The starting design is a nanobody that sits mostly against loops of a DUF1499 domain-containing protein from Anaeromicrobium. All structures and binding changes here are computed predictions, not observations.

Target: MKTGWIGLGAITVYTYSKNNSIPNNLGVHEGRLAKLPYARKGVSTQTNNFEKQIEPMKFKGSLEKSKERIKKIINRYSNSKIIKEEKNYLHVVFESSKMKFKDDVEFYFNEEKKIIDCRSVARVGYYDFKVNRKRYAKIREEYR

Starting nanobody: EVQLVESGGGLVQAGGSLRLSCVASGIITDGNIMAWYRQPPGNERDWVATIFRDGTDYADSVKGRFTVSRDNAKNTLYLQMNSLEPEDTATYYCWDHITDIWGQGTLVTVSS

Computed backbone of the complex, before any changes:
Amino acid sequence: MKTGWIGLGAITVYTYSKNNSIPNNLGVHEGRLAKLPYARKGVSTQTNNFEKQIEPMKFKGSLEKSKERIKKIINRYSNSKIIKEEKNYLHVVFESSKMKFKDDVEFYFNEEKKIIDCRSVARVGYYDFKVNRKRYAKIREEYR
Amino acid sequence: EVQLVESGGGLVQAGGSLRLSCVASGIITDGNIMAWYRQPPGNERDWVATIFRDGTDYADSVKGRFTVSRDNAKNTLYLQMNSLEPEDTATYYCWDHITDIWGQGTLVTVSS
């Protein structure tokens, strides 16, 4: 049983470590959020994969007013935490109730195009049961 | 190389119509989020219309007068502009959201 136990333990430690580490590819680079992983665990306004594509939101007035509107909506979610805020960027972590799995949600406020891009991805697992898509749909509806 | 090329601009009298085209090459645009912007003389570039996979959206100033559409077989985005007003005078640009590429623009002049 040593090989089986060591293998299972290593997988568990790997999953725990990845879930508790901020991915190194977050942020805005030349107007772009990171590409989505191959797994069916995320959505993006900037992907050409139609199954994972979501619609960007438009500014409501200024960049600052639009960002404050998003933050107000996010603050209604008890399982959310704003990790990083910059003039044109928000990084929010959502955490599931039972297994404490984390999703990274990023908003990029593009002042030139007056649009809000978004990327929403589970840190671990192969499939997120459309949680990232459903959460974005709710946020977008409230943002209207 | 990805390129967007706008055409169909010109001089038109107020109340008239024009149809702009944006032909994409180097990328297949079927289902992409694409948009039209315009830059009036001496002003900043403003959003006009966006097309999504399953919908469209318009600036308030053009709603009911402008229609964005696409022909996936021709890899072309269109802007049908009706009931044109002098305030619609601008250079019109096509934009692809995925690649963040702009066309070179096509000038529309609406005379009173």

Numbering is sequential along each chain. CDR2 lies near target Glu55 and Lys58, CDR3 covers target Thr45 to Asn48, and framework and CDR3 residues surround target Lys113. Below, changed residues are the nanobody's, and the partners they touch are the target's.

## Variant 1

Q: Asp30 grazes Phe50, Phe52 rests on Glu55, and Asp100 forms a salt bridge with Lys113. Is Asp30→Asn + Phe52→His + Asp100→Asn worth synthesizing for tighter binding?

A: No, it is predicted to bind worse. No reliable pose emerges, but losing the charge facing Lys113 is a plausible cause.

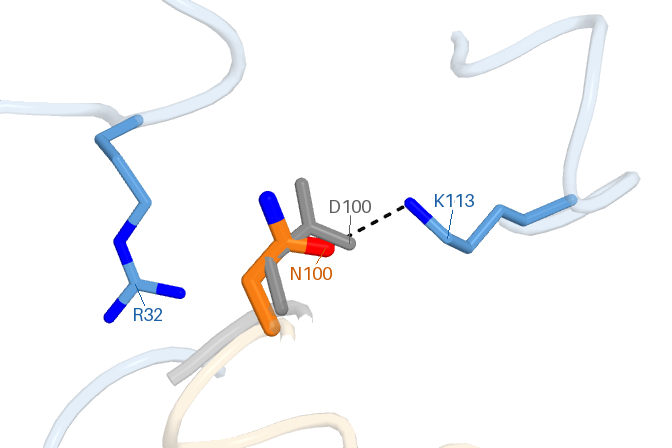
Asp100→Asn near target Arg32 and Lys113, with the old side chain gray, the new orange and target residues blue. The close-ups each come from a single predicted structure, whose polar contacts are dashed; a bond that most other predictions lack is treated as absent in the text.

## Variant 2

Q: Asp54 sits near like-charged Glu55, and Asp57 pairs with Lys58. Ile98 lies along Gln46, Thr47 and Asn48, its backbone hydrogen-bonded to Arg32. How does Asp54→Thr + Asp57→Leu + Ile98→Leu affect the favourability of binding?

A: Predicted favourability goes down. The pose is uncertain, though leucine's inability to pair with Lys58 may contribute.

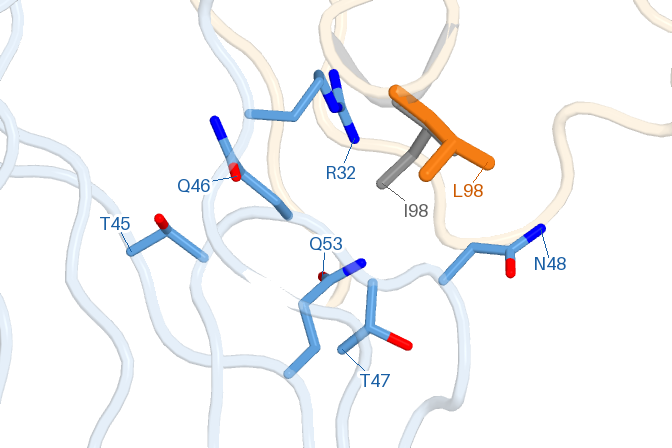
Ile98→Leu beside target Gln46, Thr47 and Asn48.

## Variant 3

Q: Ile33 touches Gln53 and Pro56, and Phe52 touches Glu55. With Ile33→Pro + Phe52→Trp, is binding increased, decreased or unchanged?

A: About unchanged in the prediction, so we keep the starting design. Pro33 only brushes those partners, while Trp52 adds Pro56 and the backbone of nanobody Arg53 bonds to Glu55. Gains and losses may cancel.

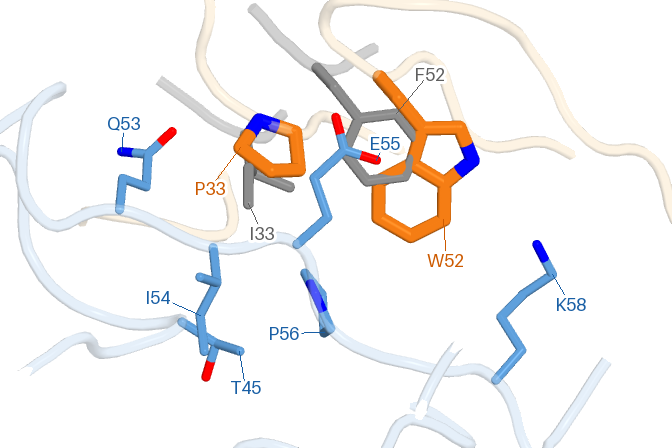
Ile33→Pro + Phe52→Trp near target Gln53, Glu55 and Pro56.

## Variant 4

Q: Phe52 meets Glu55, Asp57 pairs with Lys58, and His97 hydrogen-bonds to Asp117 and the Thr45 backbone. Does Phe52→Ser + Asp57→Arg + His97→Asn favour binding or disfavour it?

A: It is predicted to disfavour it. Without a dependable pose, we can only suspect that Arg57 repels Lys58 and that asparagine misses histidine's bonds.

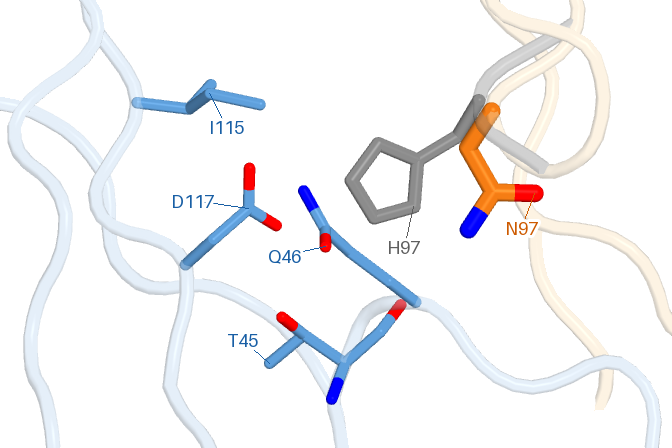
His97→Asn beside target Thr45 and Asp117.

## Variant 5

Q: Asp30 skims Phe50, and Asp100 pairs with Lys113. Should Asp30→Ile + Asp100→Trp go into affinity maturation?

A: No, it undermines modelled binding. The nanobody cannot be placed with confidence, and removing Lys113's acidic partner is again a suspect.

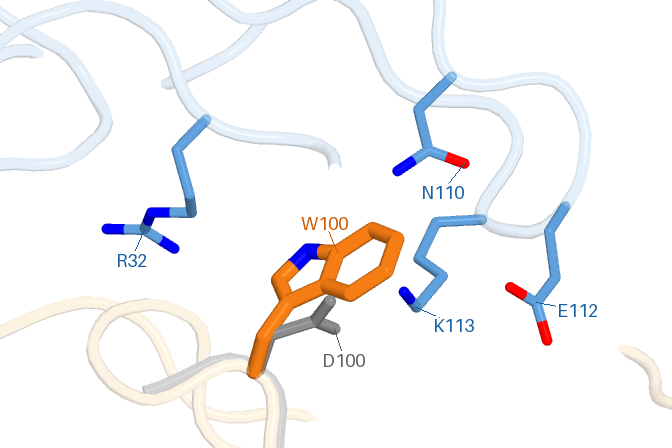
Asp100→Trp near target Glu112 and Lys113.

## Variant 6

Q: Gly31 scarcely reaches Phe50 and Gln53, and Asp54 neighbours Glu55. Could Gly31→Asp + Asp54→Asn weaken the interaction?

A: Yes, weaker binding is predicted. There is no trustworthy pose to explain why, though CDR1 may need glycine's flexibility.

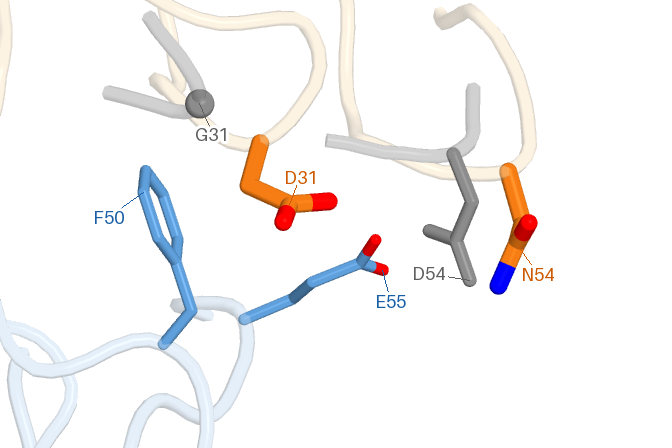
Gly31→Asp + Asp54→Asn with target Phe50 and Glu55.

## Variant 7

Q: Asp54 lies near Glu55's negative charge, and Thr56 has no lasting contact. Is Asp54→Glu + Thr56→Val worth making for tighter binding?

A: Yes, it is expected to bind better and becomes the best design so far. Glu54 forms a salt bridge with Arg144, although nanobody Tyr37 loses its hydrogen bond to the Lys113 backbone. The longer acid probably reaches a better partner, but Val56, still without steady contact, may also contribute.

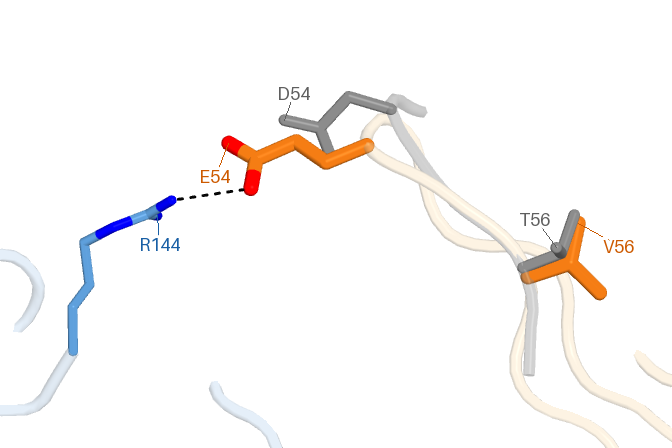
Asp54→Glu + Thr56→Val with target Arg144.

## Variant 8

Q: Phe52 now leans on Lys58, and Arg53 pairs with Glu55. Ile98 touches Gln46 and Asn48 and bonds to Arg32. What does Phe52→Asp + Arg53→Thr + Ile98→Leu do to the favourability of binding?

A: Computed favourability falls. Asp52 forms salt bridges with Lys58 and Arg140 but sits near Glu55, to which Thr53 hydrogen-bonds. Leu98 only grazes the target, and nanobody His97 loses its backbone bond to Arg32, so a looser CDR3 may outweigh the new bridges.

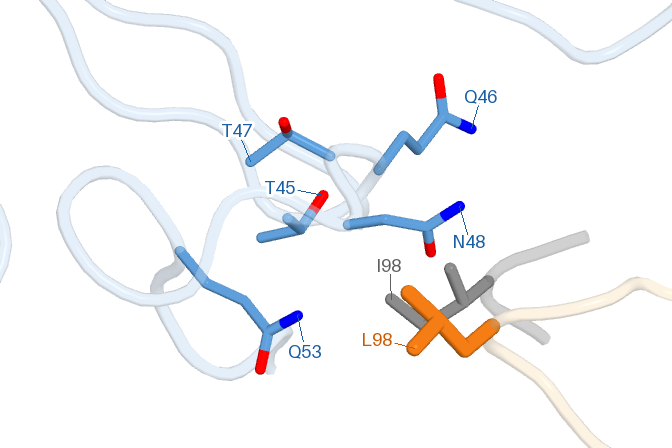
Ile98→Leu near target Thr47, Asn48 and Gln53.

## Variant 9

Q: Asp30 has no steady partner, Phe52 meets Lys58, and Ile98 contacts Arg32, Gln46 and Asn48. How would you classify the effect of Asp30→Ser + Phe52→Asp + Ile98→Leu?

A: Predicted binding is decreased. Ser30 stays free and Asp52 pairs with Lys58, but Leu98 makes only glancing contact. Both CDR3 backbone bonds to Arg32 disappear, again suggesting a loosened loop.

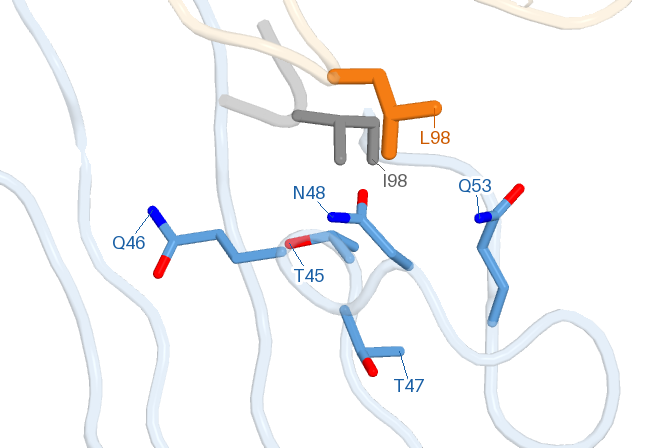
Ile98→Leu along target Thr45 to Asn48.

## Variant 10

Q: Ile33 rests on Pro56, and Arg53 pairs with Glu55. Does Ile33→Val + Arg53→Thr help binding or hinder it?

A: It is predicted to help, and we carry both changes forward. Val33 touches Glu55 and Pro56, while Thr53 hydrogen-bonds to Glu55 through backbone and side chain. The smaller residues may seat more closely, offsetting the loss of nanobody Asp57's salt bridge and CDR3's bonds to Arg32.

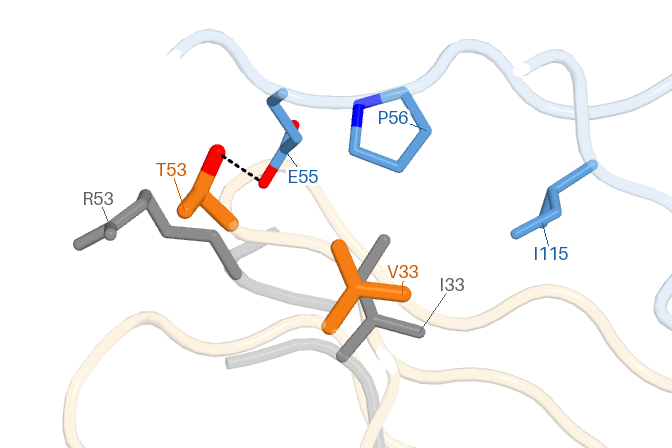
Ile33→Val + Arg53→Thr beside target Glu55 and Pro56.

## Variant 11

Q: Asn32 has no stable contact, Phe52 touches Glu55, Lys58 and Ile115, and Ile98 meets Asn48 and Gln53. Does Asn32→Arg + Phe52→Asp + Ile98→Leu belong in affinity maturation?

A: Yes, it boosts modelled binding and becomes the best design so far. Asp52 bridges Lys58 and Arg140, Leu98 settles on Gln46, and nanobody Asp57 regains its bridge to Lys58.

Asp52 and Leu98 also appear in variants 8 and 9, so context seems to matter. Only nanobody Val33 and Arg32 distinguish this design from variant 8, and that arginine makes no steady contact.

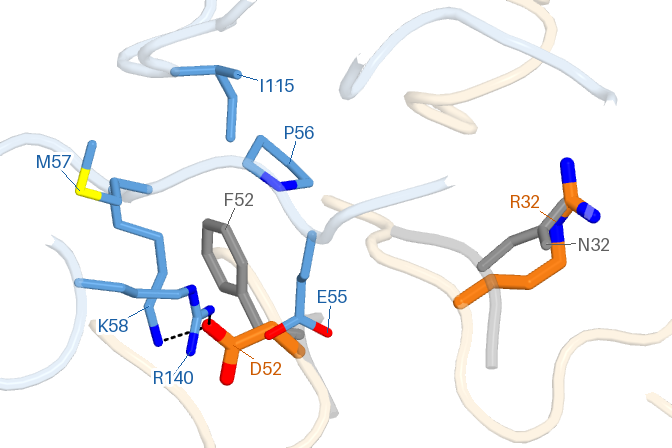
Asn32→Arg + Phe52→Asp with target Glu55, Lys58 and Arg140.

## Variant 12

Q: Val33 lies against Glu55 and Pro56, Thr50 against Lys58, and Leu98 against Gln46. Could Val33→Arg + Thr50→Ile + Leu98→Tyr weaken the interaction?

A: Yes, and the predicted loss is large. No convincing pose results; three bulkier side chains may crowd the interface.

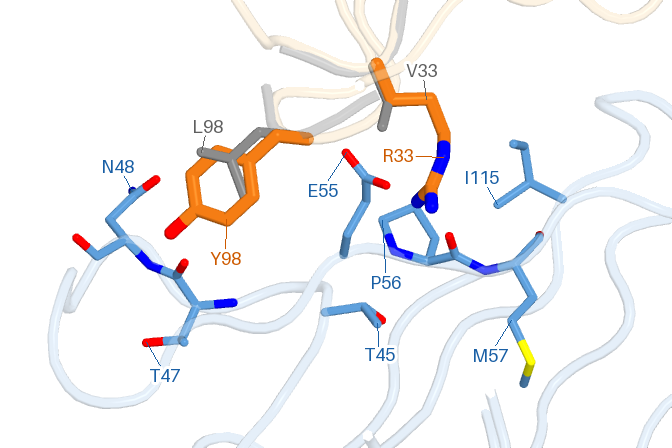
Val33→Arg + Leu98→Tyr near target Asn48, Glu55 and Pro56.

## Variant 13

Q: Asp52 bridges Lys58 and Arg140, and Thr53 hydrogen-bonds to Glu55. Would you synthesize Asp52→Trp + Thr53→Arg to tighten binding?

A: No, it is expected to bind far worse. Trp52 spreads over Glu55 to Lys58 and Arg53 pairs with Glu55. However, Asp52's bridges vanish, as do those from nanobody Glu54 to Arg140 and Arg144. Losing this whole network is the likely cost.

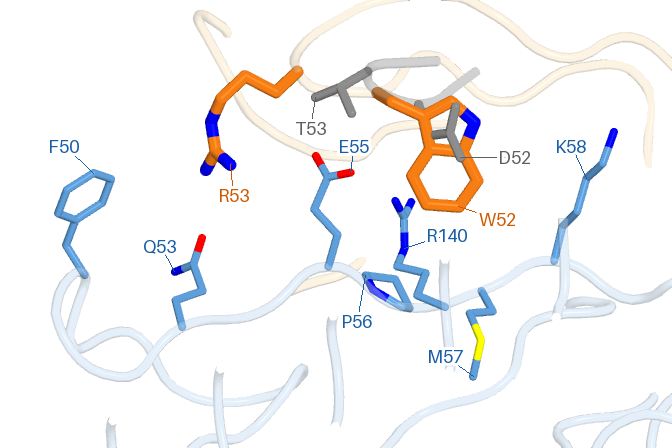
Asp52→Trp + Thr53→Arg beside target Glu55, Lys58 and Arg140.

## Variant 14

Q: Val56 brushes Lys58, and Asp100 pairs with Lys113. How does the favourability of binding respond to Val56→Phe + Asp100→Arg?

A: It drops sharply in the prediction. The pose is unresolved, but arginine would plausibly repel Lys113. All three replacements of Asp100 fare poorly, though each comes with other changes.

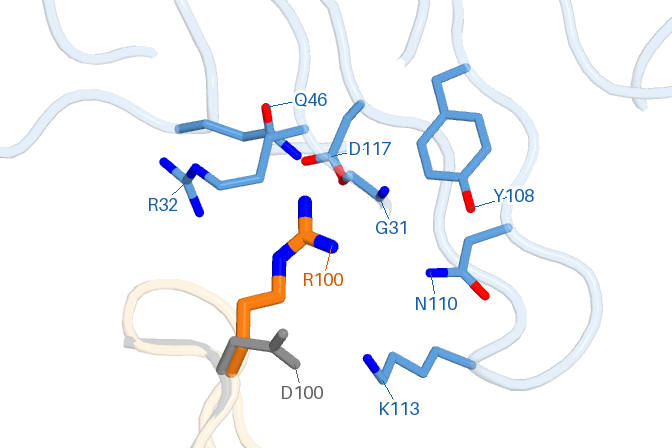
Asp100→Arg near target Arg32 and Lys113.

## Variant 15

Q: Glu54 bridges Arg140 and Arg144, and Asp57 pairs with Lys58. Does Glu54→Arg + Asp57→Asn leave binding increased, decreased or unchanged?

A: Computed binding is greatly decreased. Arg54 pairs with Glu141 but lies against both target arginines, and Asn57 offers Lys58 a hydrogen bond in place of a salt bridge. Repulsion and lost charge pairing probably combine.

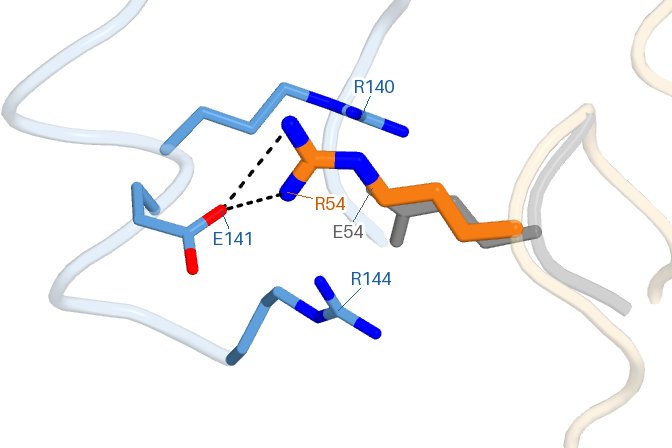
Glu54→Arg among target Arg140, Glu141 and Arg144.

## Variant 16

Q: Val33 touches Glu55 and Pro56, and Glu54 pairs with Arg140 and Arg144. Does Val33→Phe + Glu54→Trp favour binding or disfavour it?

A: Neither, the prediction suggests, so the changes are not kept. Phe33 additionally reaches Lys58 and Ile115, and Trp54 lies against both arginines. Added packing may compensate for the lost salt bridges.

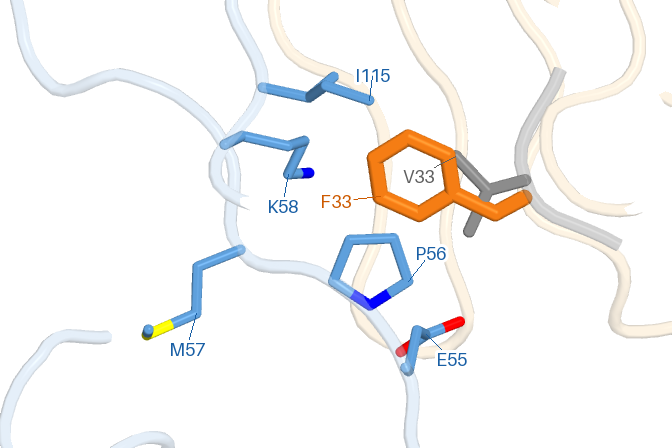
Val33→Phe with target Pro56, Lys58 and Ile115.

## What the target wants

The overall best is variant 11, predicted to bind far better than the start. It carries Asn32→Arg + Ile33→Val + Phe52→Asp + Arg53→Thr + Asp54→Glu + Thr56→Val + Ile98→Leu.

Final nanobody: EVQLVESGGGLVQAGGSLRLSCVASGIITDGRVMAWYRQPPGNERDWVATIDTEGVDYADSVKGRFTVSRDNAKNTLYLQMNSLEPEDTATYYCWDHLTDIWGQGTLVTVSS

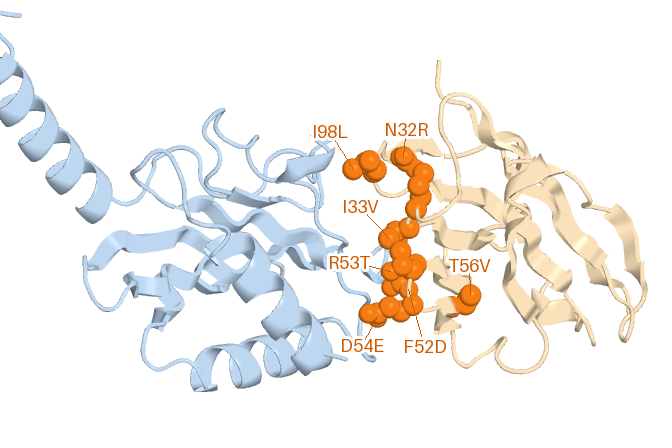
The final complex, with the target pale blue, the nanobody pale orange and changed side chains as orange spheres.

No change is tested alone, so individual roles are inferred. The predictions favour an acidic CDR2, with Asp52, Glu54 and Asp57 facing target Lys58, Arg140 and Arg144, and Thr53 hydrogen-bonding to target Glu55. They also favour a hydrophobic residue at nanobody position 33, over target Pro56.

Elsewhere, they favour keeping nanobody Asp100 on target Lys113, which nanobody Tyr37, Trp95 and Trp102 surround, and nanobody His97 on target Asp117. Position 98 takes isoleucine or leucine, depending on context.

They argue against positive charge at nanobody positions 54, 57 and 100, and against enlarging 33, 50 and 98 together. Tryptophan at 54 appears tolerable alongside Phe33, but giving up the salt bridges of both 52 and 54 looks costly.